# Side-chain edits in a minibinder against a PepSY domain-containing protein

The starting design was a helical minibinder of 91 residues, modelled against the strands and neighboring loops of a PepSY domain-containing protein. All structures and effects described here were computed, not measured.

Target sequence: MSFTHAANETSSIRTPAGQSLSLGDSYADMQSRMHLSPSSMITHELQEGKNRYLAMDYTYEVENMLYTITIVNDRVKKIEWLNTDQDMQTKITKQ

Starting binder: SIKERAKRLAKLIIEEAEKSGLIKKEGKLSKEELKQLEKNLNFLLKLFDKMPESGYSAAQIFKAIVNTIAFFFEISEENARKILIKVLKKL

Predicted complex (target, then binder):
């Protein structure tokens, strides 16, 4: 049995501090509005169609939520979230 | 090799960060943190070696290295830039 699913992609989130973070917001906005330190950072190439970007992924672990914020050119390019409690339940429905 | 260059660059960055007094974090990076720093630098050096075919400018790669230092040493981009500039002068 293989457990695999993509994180949920969205254009905005309500941060743990109760503020809004959206696509196009600055890196500084991410830092202040998330109000905690990321648990990891990975540099990689992001491909969207024919376009390639130098991307930095910052991961935030907050309780049962994993947020991944992708920064390109100092701006939020992508916002992903995953509720880690739901991963255990969803693998049963993938028959 | 690029892997050896990434390790040397990481070592020089750590030495400069400690010497400069610009870092807030006491002690050395953990073994896992060092491994992650080296991985990020290895990727960025590969992009630099592939210029101009990579499509990224030296400024983009330089800024990514600055942001990498800022993350691992928990310092501002300005202080990370100062560290990197001093390291590059030694190369």
């Amino acid at each position: 049995m293989s457990f695999t699913h993509a994180a949920n992609e969205t254009s905005s989130i309500r941060t743990p501090a109760g503020q809004s973070l959206s696509l196009g917001d600055s890196y500084a906005d991410m830092q202040s509005r998330m109000h905690l330190s990321p648990s990891s950072m990975i540099t990689h190439e992001l491909q969207e169609g024919k376009n390639r970007y130098l991307a930095m992924d910052y991961t935030y672990e907050v309780e049962n939520m994993l947020y991944t914020i992708t920064i390109v050119n100092d701006r939020v390019k992508k916002i992903e979230w995953l509720n880690t409690d739901q991963d255990m339940q969803t693998k049963i429905t993938k028959q | 090799s690029i892997k050896e260059r990434a390790k040397r660059l990481a070592k020089l960055i750590i030495e400069e960060a400690e010497k400069s007094g610009l870092i807030k974090k006491e002690g050395k990076l953990s073994k896992e943190e060092l491994k992650q720093l080296e991985k990020n630098l290895n990727f960025l050096l590969k992009l630099f070696d592939k210029m101009p075919e990579s499509g990224y400018s030296a400024a983009q790669i330089f800024k990514a290295i600055v942001n990498t230092i800022a993350f691992f040493f928990e310092i501002s981009e300005e202080n990370a830039r100062k560290i990197l500039i001093k390291v590059l002068k030694k190369l």

From the binder's second helix, N40 hydrogen-bonded to target M41 and T43, while F43, L44 and L47 gathered around target L54. The binder's loop residue Y56 reached target E45. On its third helix, K63 formed a salt bridge with target D74, and F71 covered target P38, S40 and M41. Each mutant carried one binder edit and was compared with the baseline, the best design up to that point.

## 1. Q60E

With Q60E, the binder was predicted to bind more readily, and this mutant became the baseline. Both glutamine and glutamate, on the third helix, only grazed target L54 and N73. The edit added a negative charge but no new partner, so its contacts left the gain unexplained.

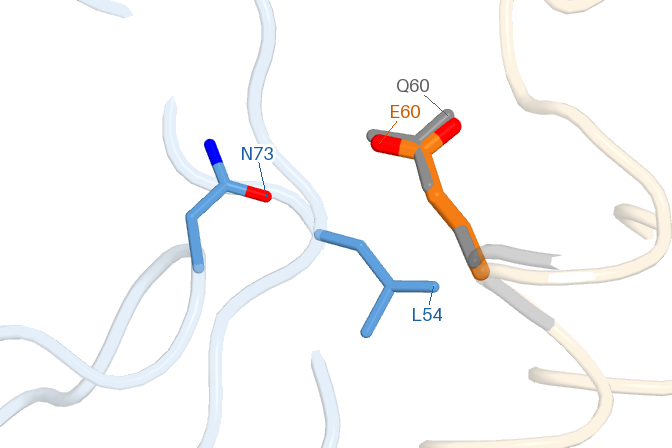
Q60E beside target L54 and N73, with the old side chain gray, the new one orange and target residues blue. Each close-up shows one of several predicted models, with close polar atoms joined by dashes; the description keeps to bonds found in a majority of the models.

## 2. N40D

Computed binding for N40D was far weaker, and the edit was dropped. Asparagine had hydrogen-bonded to the backbone of target M41 and T43 and rested against I42; aspartate merely brushed M41. Although similar in size, aspartate lacks the amide's hydrogen-bond donor, which this exposed strand probably required.

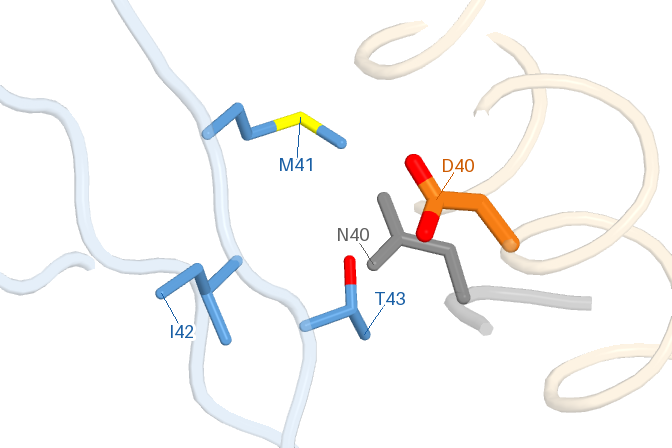
N40D with target M41, I42 and T43.

## 3. N67H

N67H brought a predicted gain in complex formation and joined Q60E in the baseline. Asparagine, on the third helix, had rested against target M56. Histidine kept that contact, reached target Y27 and hydrogen-bonded to target D74, while binder E77 gained a hydrogen bond to Y27. A polar ring plausibly suited this mixture of hydrophobic and acidic neighbors.

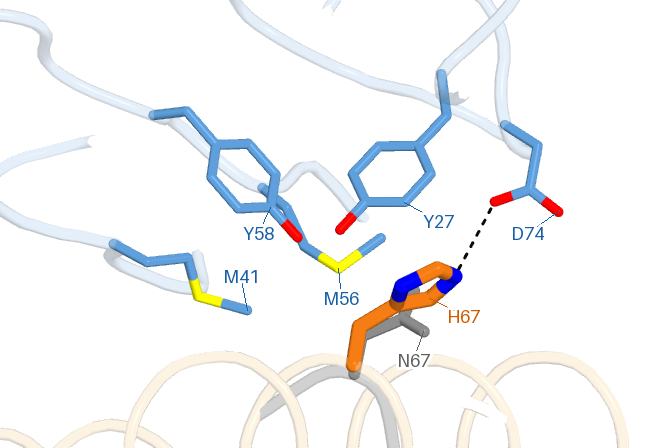
N67H among target Y27, M41, M56, Y58 and D74.

## 4. E53V

Carrying E53V, the binder was expected to bind less readily, so glutamate stayed. Neither side chain at this loop position made lasting contact with the target. Binder N40 lost its bond to the target M41 backbone, suggesting an indirect effect, but the cause remained unclear.

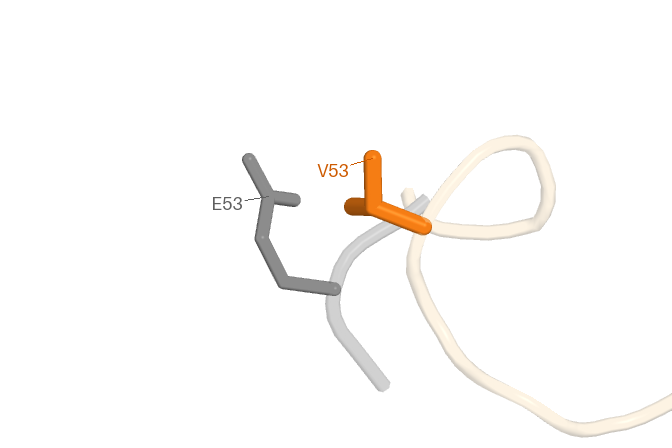
E53V, with no target residue near enough to be drawn.

## 5. E77K

The calculation gave much weaker binding for E77K, which was rejected. Glutamate, on the fourth helix, had hydrogen-bonded to target Y27. Lysine lay against Y27 and formed a salt bridge with target D74, an apparently favorable pairing. One possibility was that it competed with binder K63 and H67, which already engaged that aspartate.

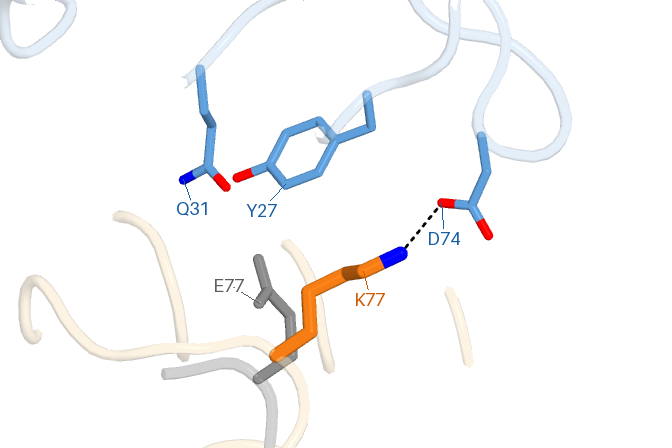
E77K near target Y27, Q31 and D74.

## 6. N40Q

For N40Q, the predicted consequence was a large loss in complex formation, and asparagine was retained. Glutamine touched target M41 and hydrogen-bonded to T43, but lost the bonds to their backbone. Binder F43 and L44 also shed contacts. The extra methylene probably carried the amide out of register with the strand.

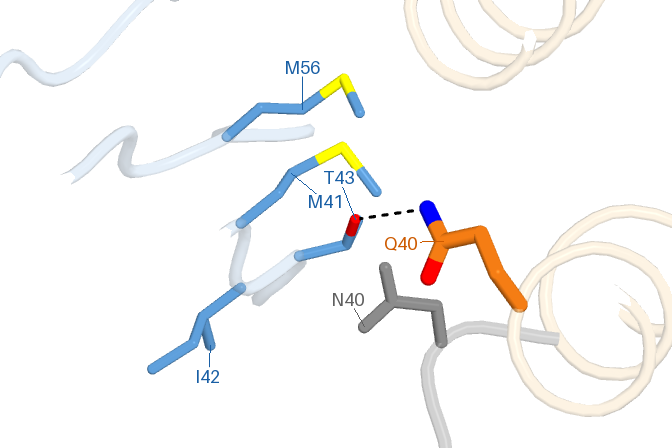
N40Q alongside target M41, I42, T43 and M56.

## 7. I61T

With I61T, the modelled binder bound far less readily, leaving the baseline unchanged. Isoleucine, on the third helix, had only skimmed target L54, and threonine made no persistent contact. So small a difference hardly explained the loss. Isoleucine may have supported the binder's own packing, since N40 also lost several contacts.

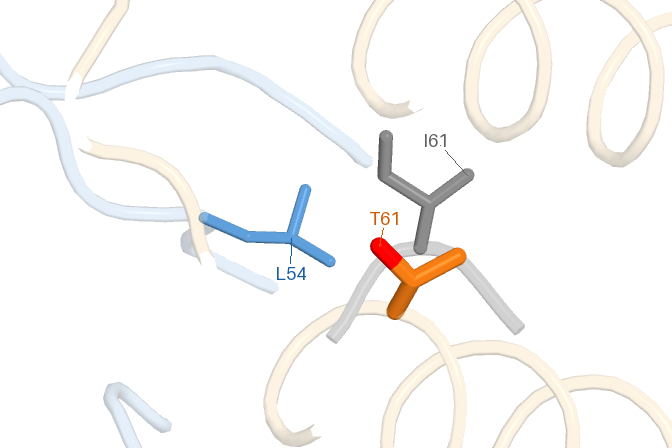
I61T near target L54.

## 8. T68F

Computed binding fell sharply with T68F, and the edit was discarded. Threonine, on the third helix, had lightly touched target M41 and T43. Phenylalanine pressed against M41, but binder N40 lost contacts with target I42 and T43. The bulky ring may have crowded that neighboring anchor.

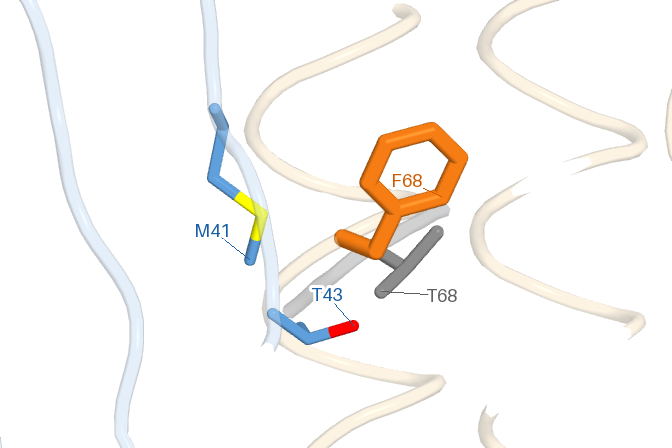
T68F opposite target M41 and T43.

## 9. N40H

N40H caused a large predicted loss in complex formation and was not kept. Histidine preserved the hydrogen bond to the target M41 backbone but lost asparagine's contacts with I42 and T43. Together with aspartate and glutamine, it suggested that this site needed both the short reach and the donor-acceptor pair of asparagine.

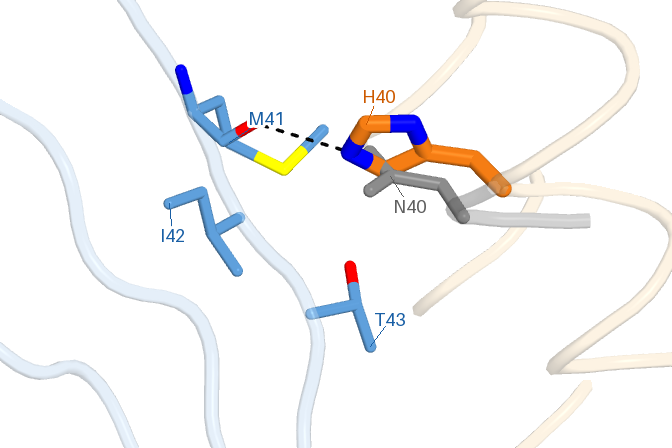
N40H with target M41, I42 and T43.

## 10. T68N

With T68N, the binder was predicted to bind more readily, and the edit joined Q60E and N67H in the baseline. Where threonine had made only glancing contact, asparagine lay against target M41 and hydrogen-bonded to T43. Binder A64 also reached target M56. Phenylalanine had contacted M41 too, so the advantage probably lay in a compact side chain with a polar tip.

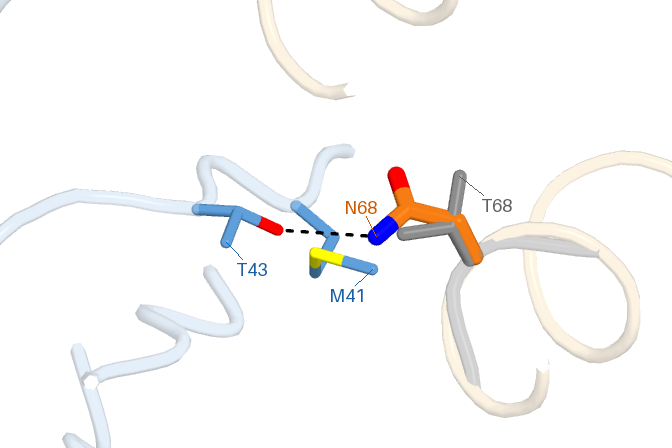
T68N opposite target M41 and T43.

## 11. I61F

Computed binding was weaker for I61F, so isoleucine remained. Like threonine, phenylalanine gave up the faint contact with target L54, and binder A64 lost its contact with target M56. The ring cost less than the small polar residue had, consistent with a position that needed hydrophobic bulk of a particular shape.

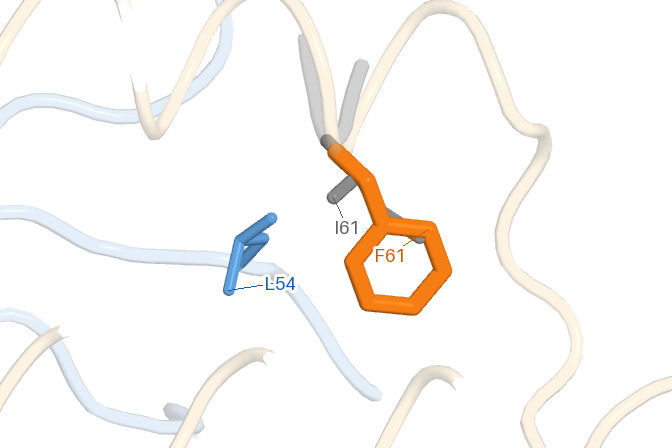
I61F near target L54.

## 12. F71I

The predicted effect of F71I on complex formation was a loss, and it was set aside. Phenylalanine had spanned target P38, S40 and M41. Isoleucine kept M41 and reached target Y58 but left P38 and S40, while binder K63 lost its salt bridge. A branched side chain apparently covered this patch less well than a flat ring.

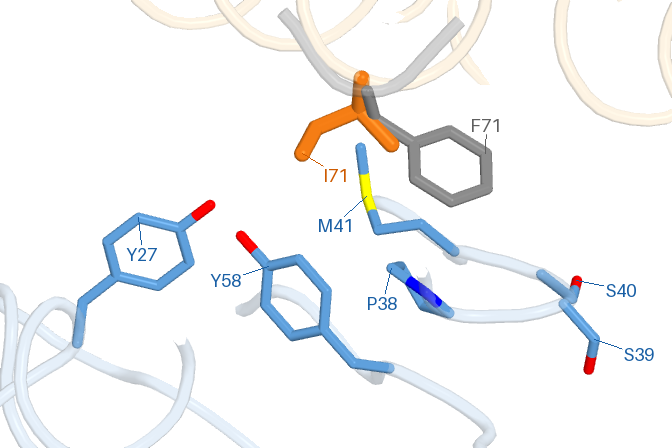
F71I among target Y27, P38, S39, S40, M41 and Y58.

## 13. F43H

Bearing F43H, the binder was expected to bind much less readily, and the baseline stood. Phenylalanine, on the second helix, had lain across target T43, H44, E45 and L54. Histidine kept the first two and hydrogen-bonded to the E45 backbone, but lost L54. The new bond apparently could not replace the hydrophobic packing.

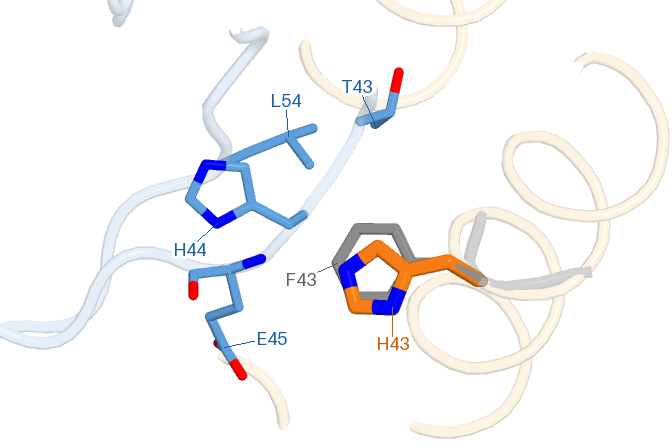
F43H against target T43, H44, E45 and L54.

## 14. E77V

Computed binding was essentially unaltered by E77V, which was not adopted. Glutamate had rested on target Y27 and hydrogen-bonded to it, whereas valine scarcely reached it. The bond therefore seemed dispensable, and the earlier penalty probably arose from lysine's charge or length.

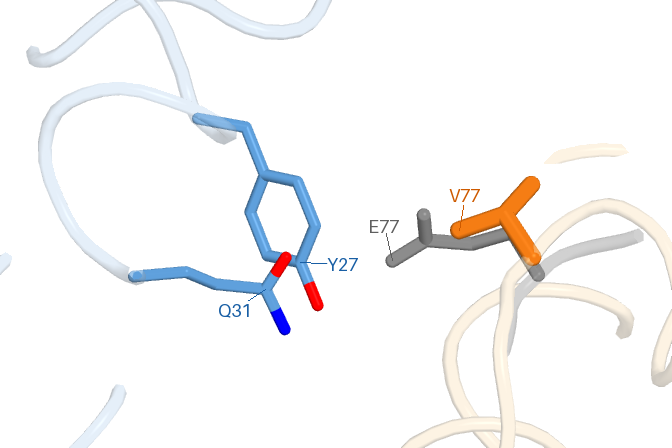
E77V near target Y27 and Q31.

## 15. K63Y

K63Y made little predicted difference to complex formation, and lysine was kept. Tyrosine exchanged the salt bridge to target D74 for a hydrogen bond and added contact with target M56. Meanwhile, binder H67 lost its bond to D74 and binder A64 left M56, so gains and losses may have cancelled.

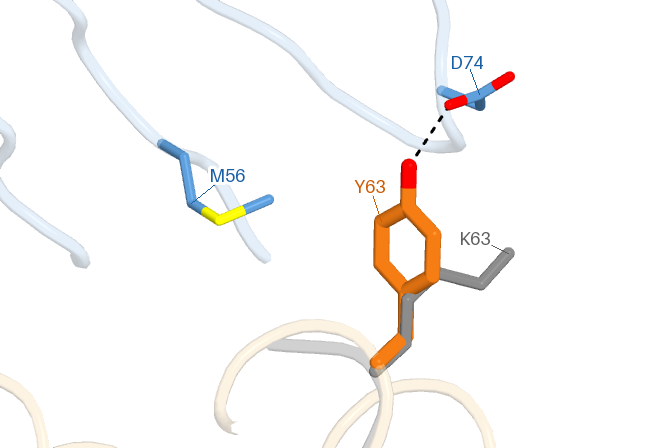
K63Y beside target M56 and D74.

## 16. F71Y

With F71Y, the binder was predicted to bind about as before, so phenylalanine stayed. Tyrosine preserved the ring's contacts, reached target Y58 and hydrogen-bonded to the backbone of target P38, S39 and S40. Those bonds may only have repaid the cost of removing water from the polar groups. Given the isoleucine result, the ring appeared to matter most.

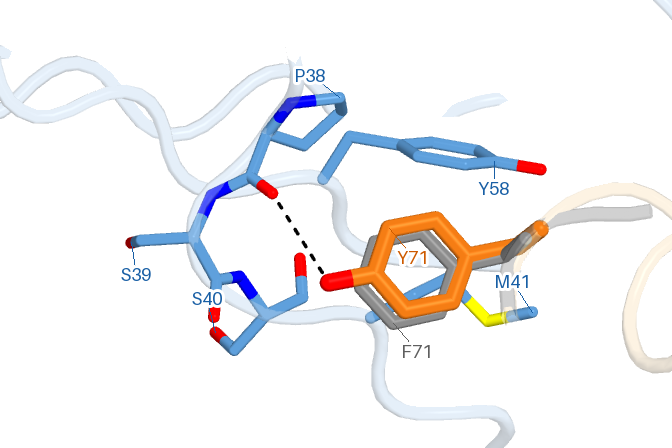
F71Y among target P38, S39, S40, M41 and Y58.

## What the target wanted from a binder

The best design combined Q60E, N67H and T68N. Its predicted binding was far better than that of the starting design, and its interface was modelled with confidence.

Final binder: SIKERAKRLAKLIIEEAEKSGLIKKEGKLSKEELKQLEKNLNFLLKLFDKMPESGYSAAEIFKAIVHNIAFFFEISEENARKILIKVLKKL

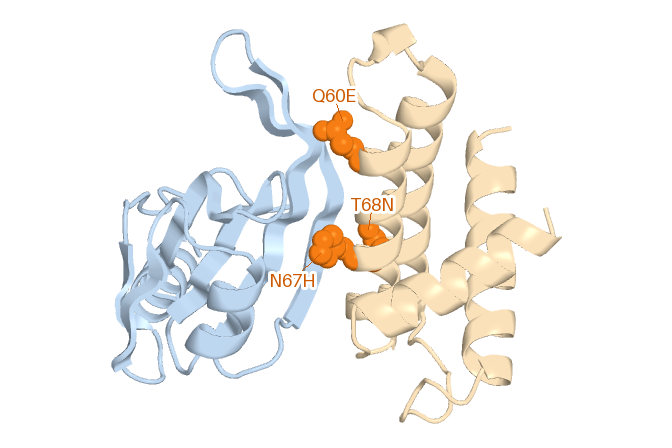
The final complex, with the target pale blue, the binder pale orange and side chains that differ from the start as orange spheres.

Along the target strand from M41 to T43, the predictions favored compact amides: asparagine at binder positions 40 and 68. They favored phenylalanine at 43, packed against target L54 together with binder L44 and L47, and an aromatic ring at 71 over target P38, S40 and M41. Histidine at 67 linked target Y27, M56 and D74, while either lysine or tyrosine at 63 could partner D74. Glutamate at 53 and 60 and isoleucine at 61 were preferred despite little or no direct contact.

The predictions disfavored every tested replacement of binder N40 or I61, as well as histidine at 43, valine at 53, phenylalanine at 68, isoleucine at 71 and lysine at 77. A new hydrogen bond or salt bridge was not enough on its own; it appeared to help only where the surrounding fit was largely preserved.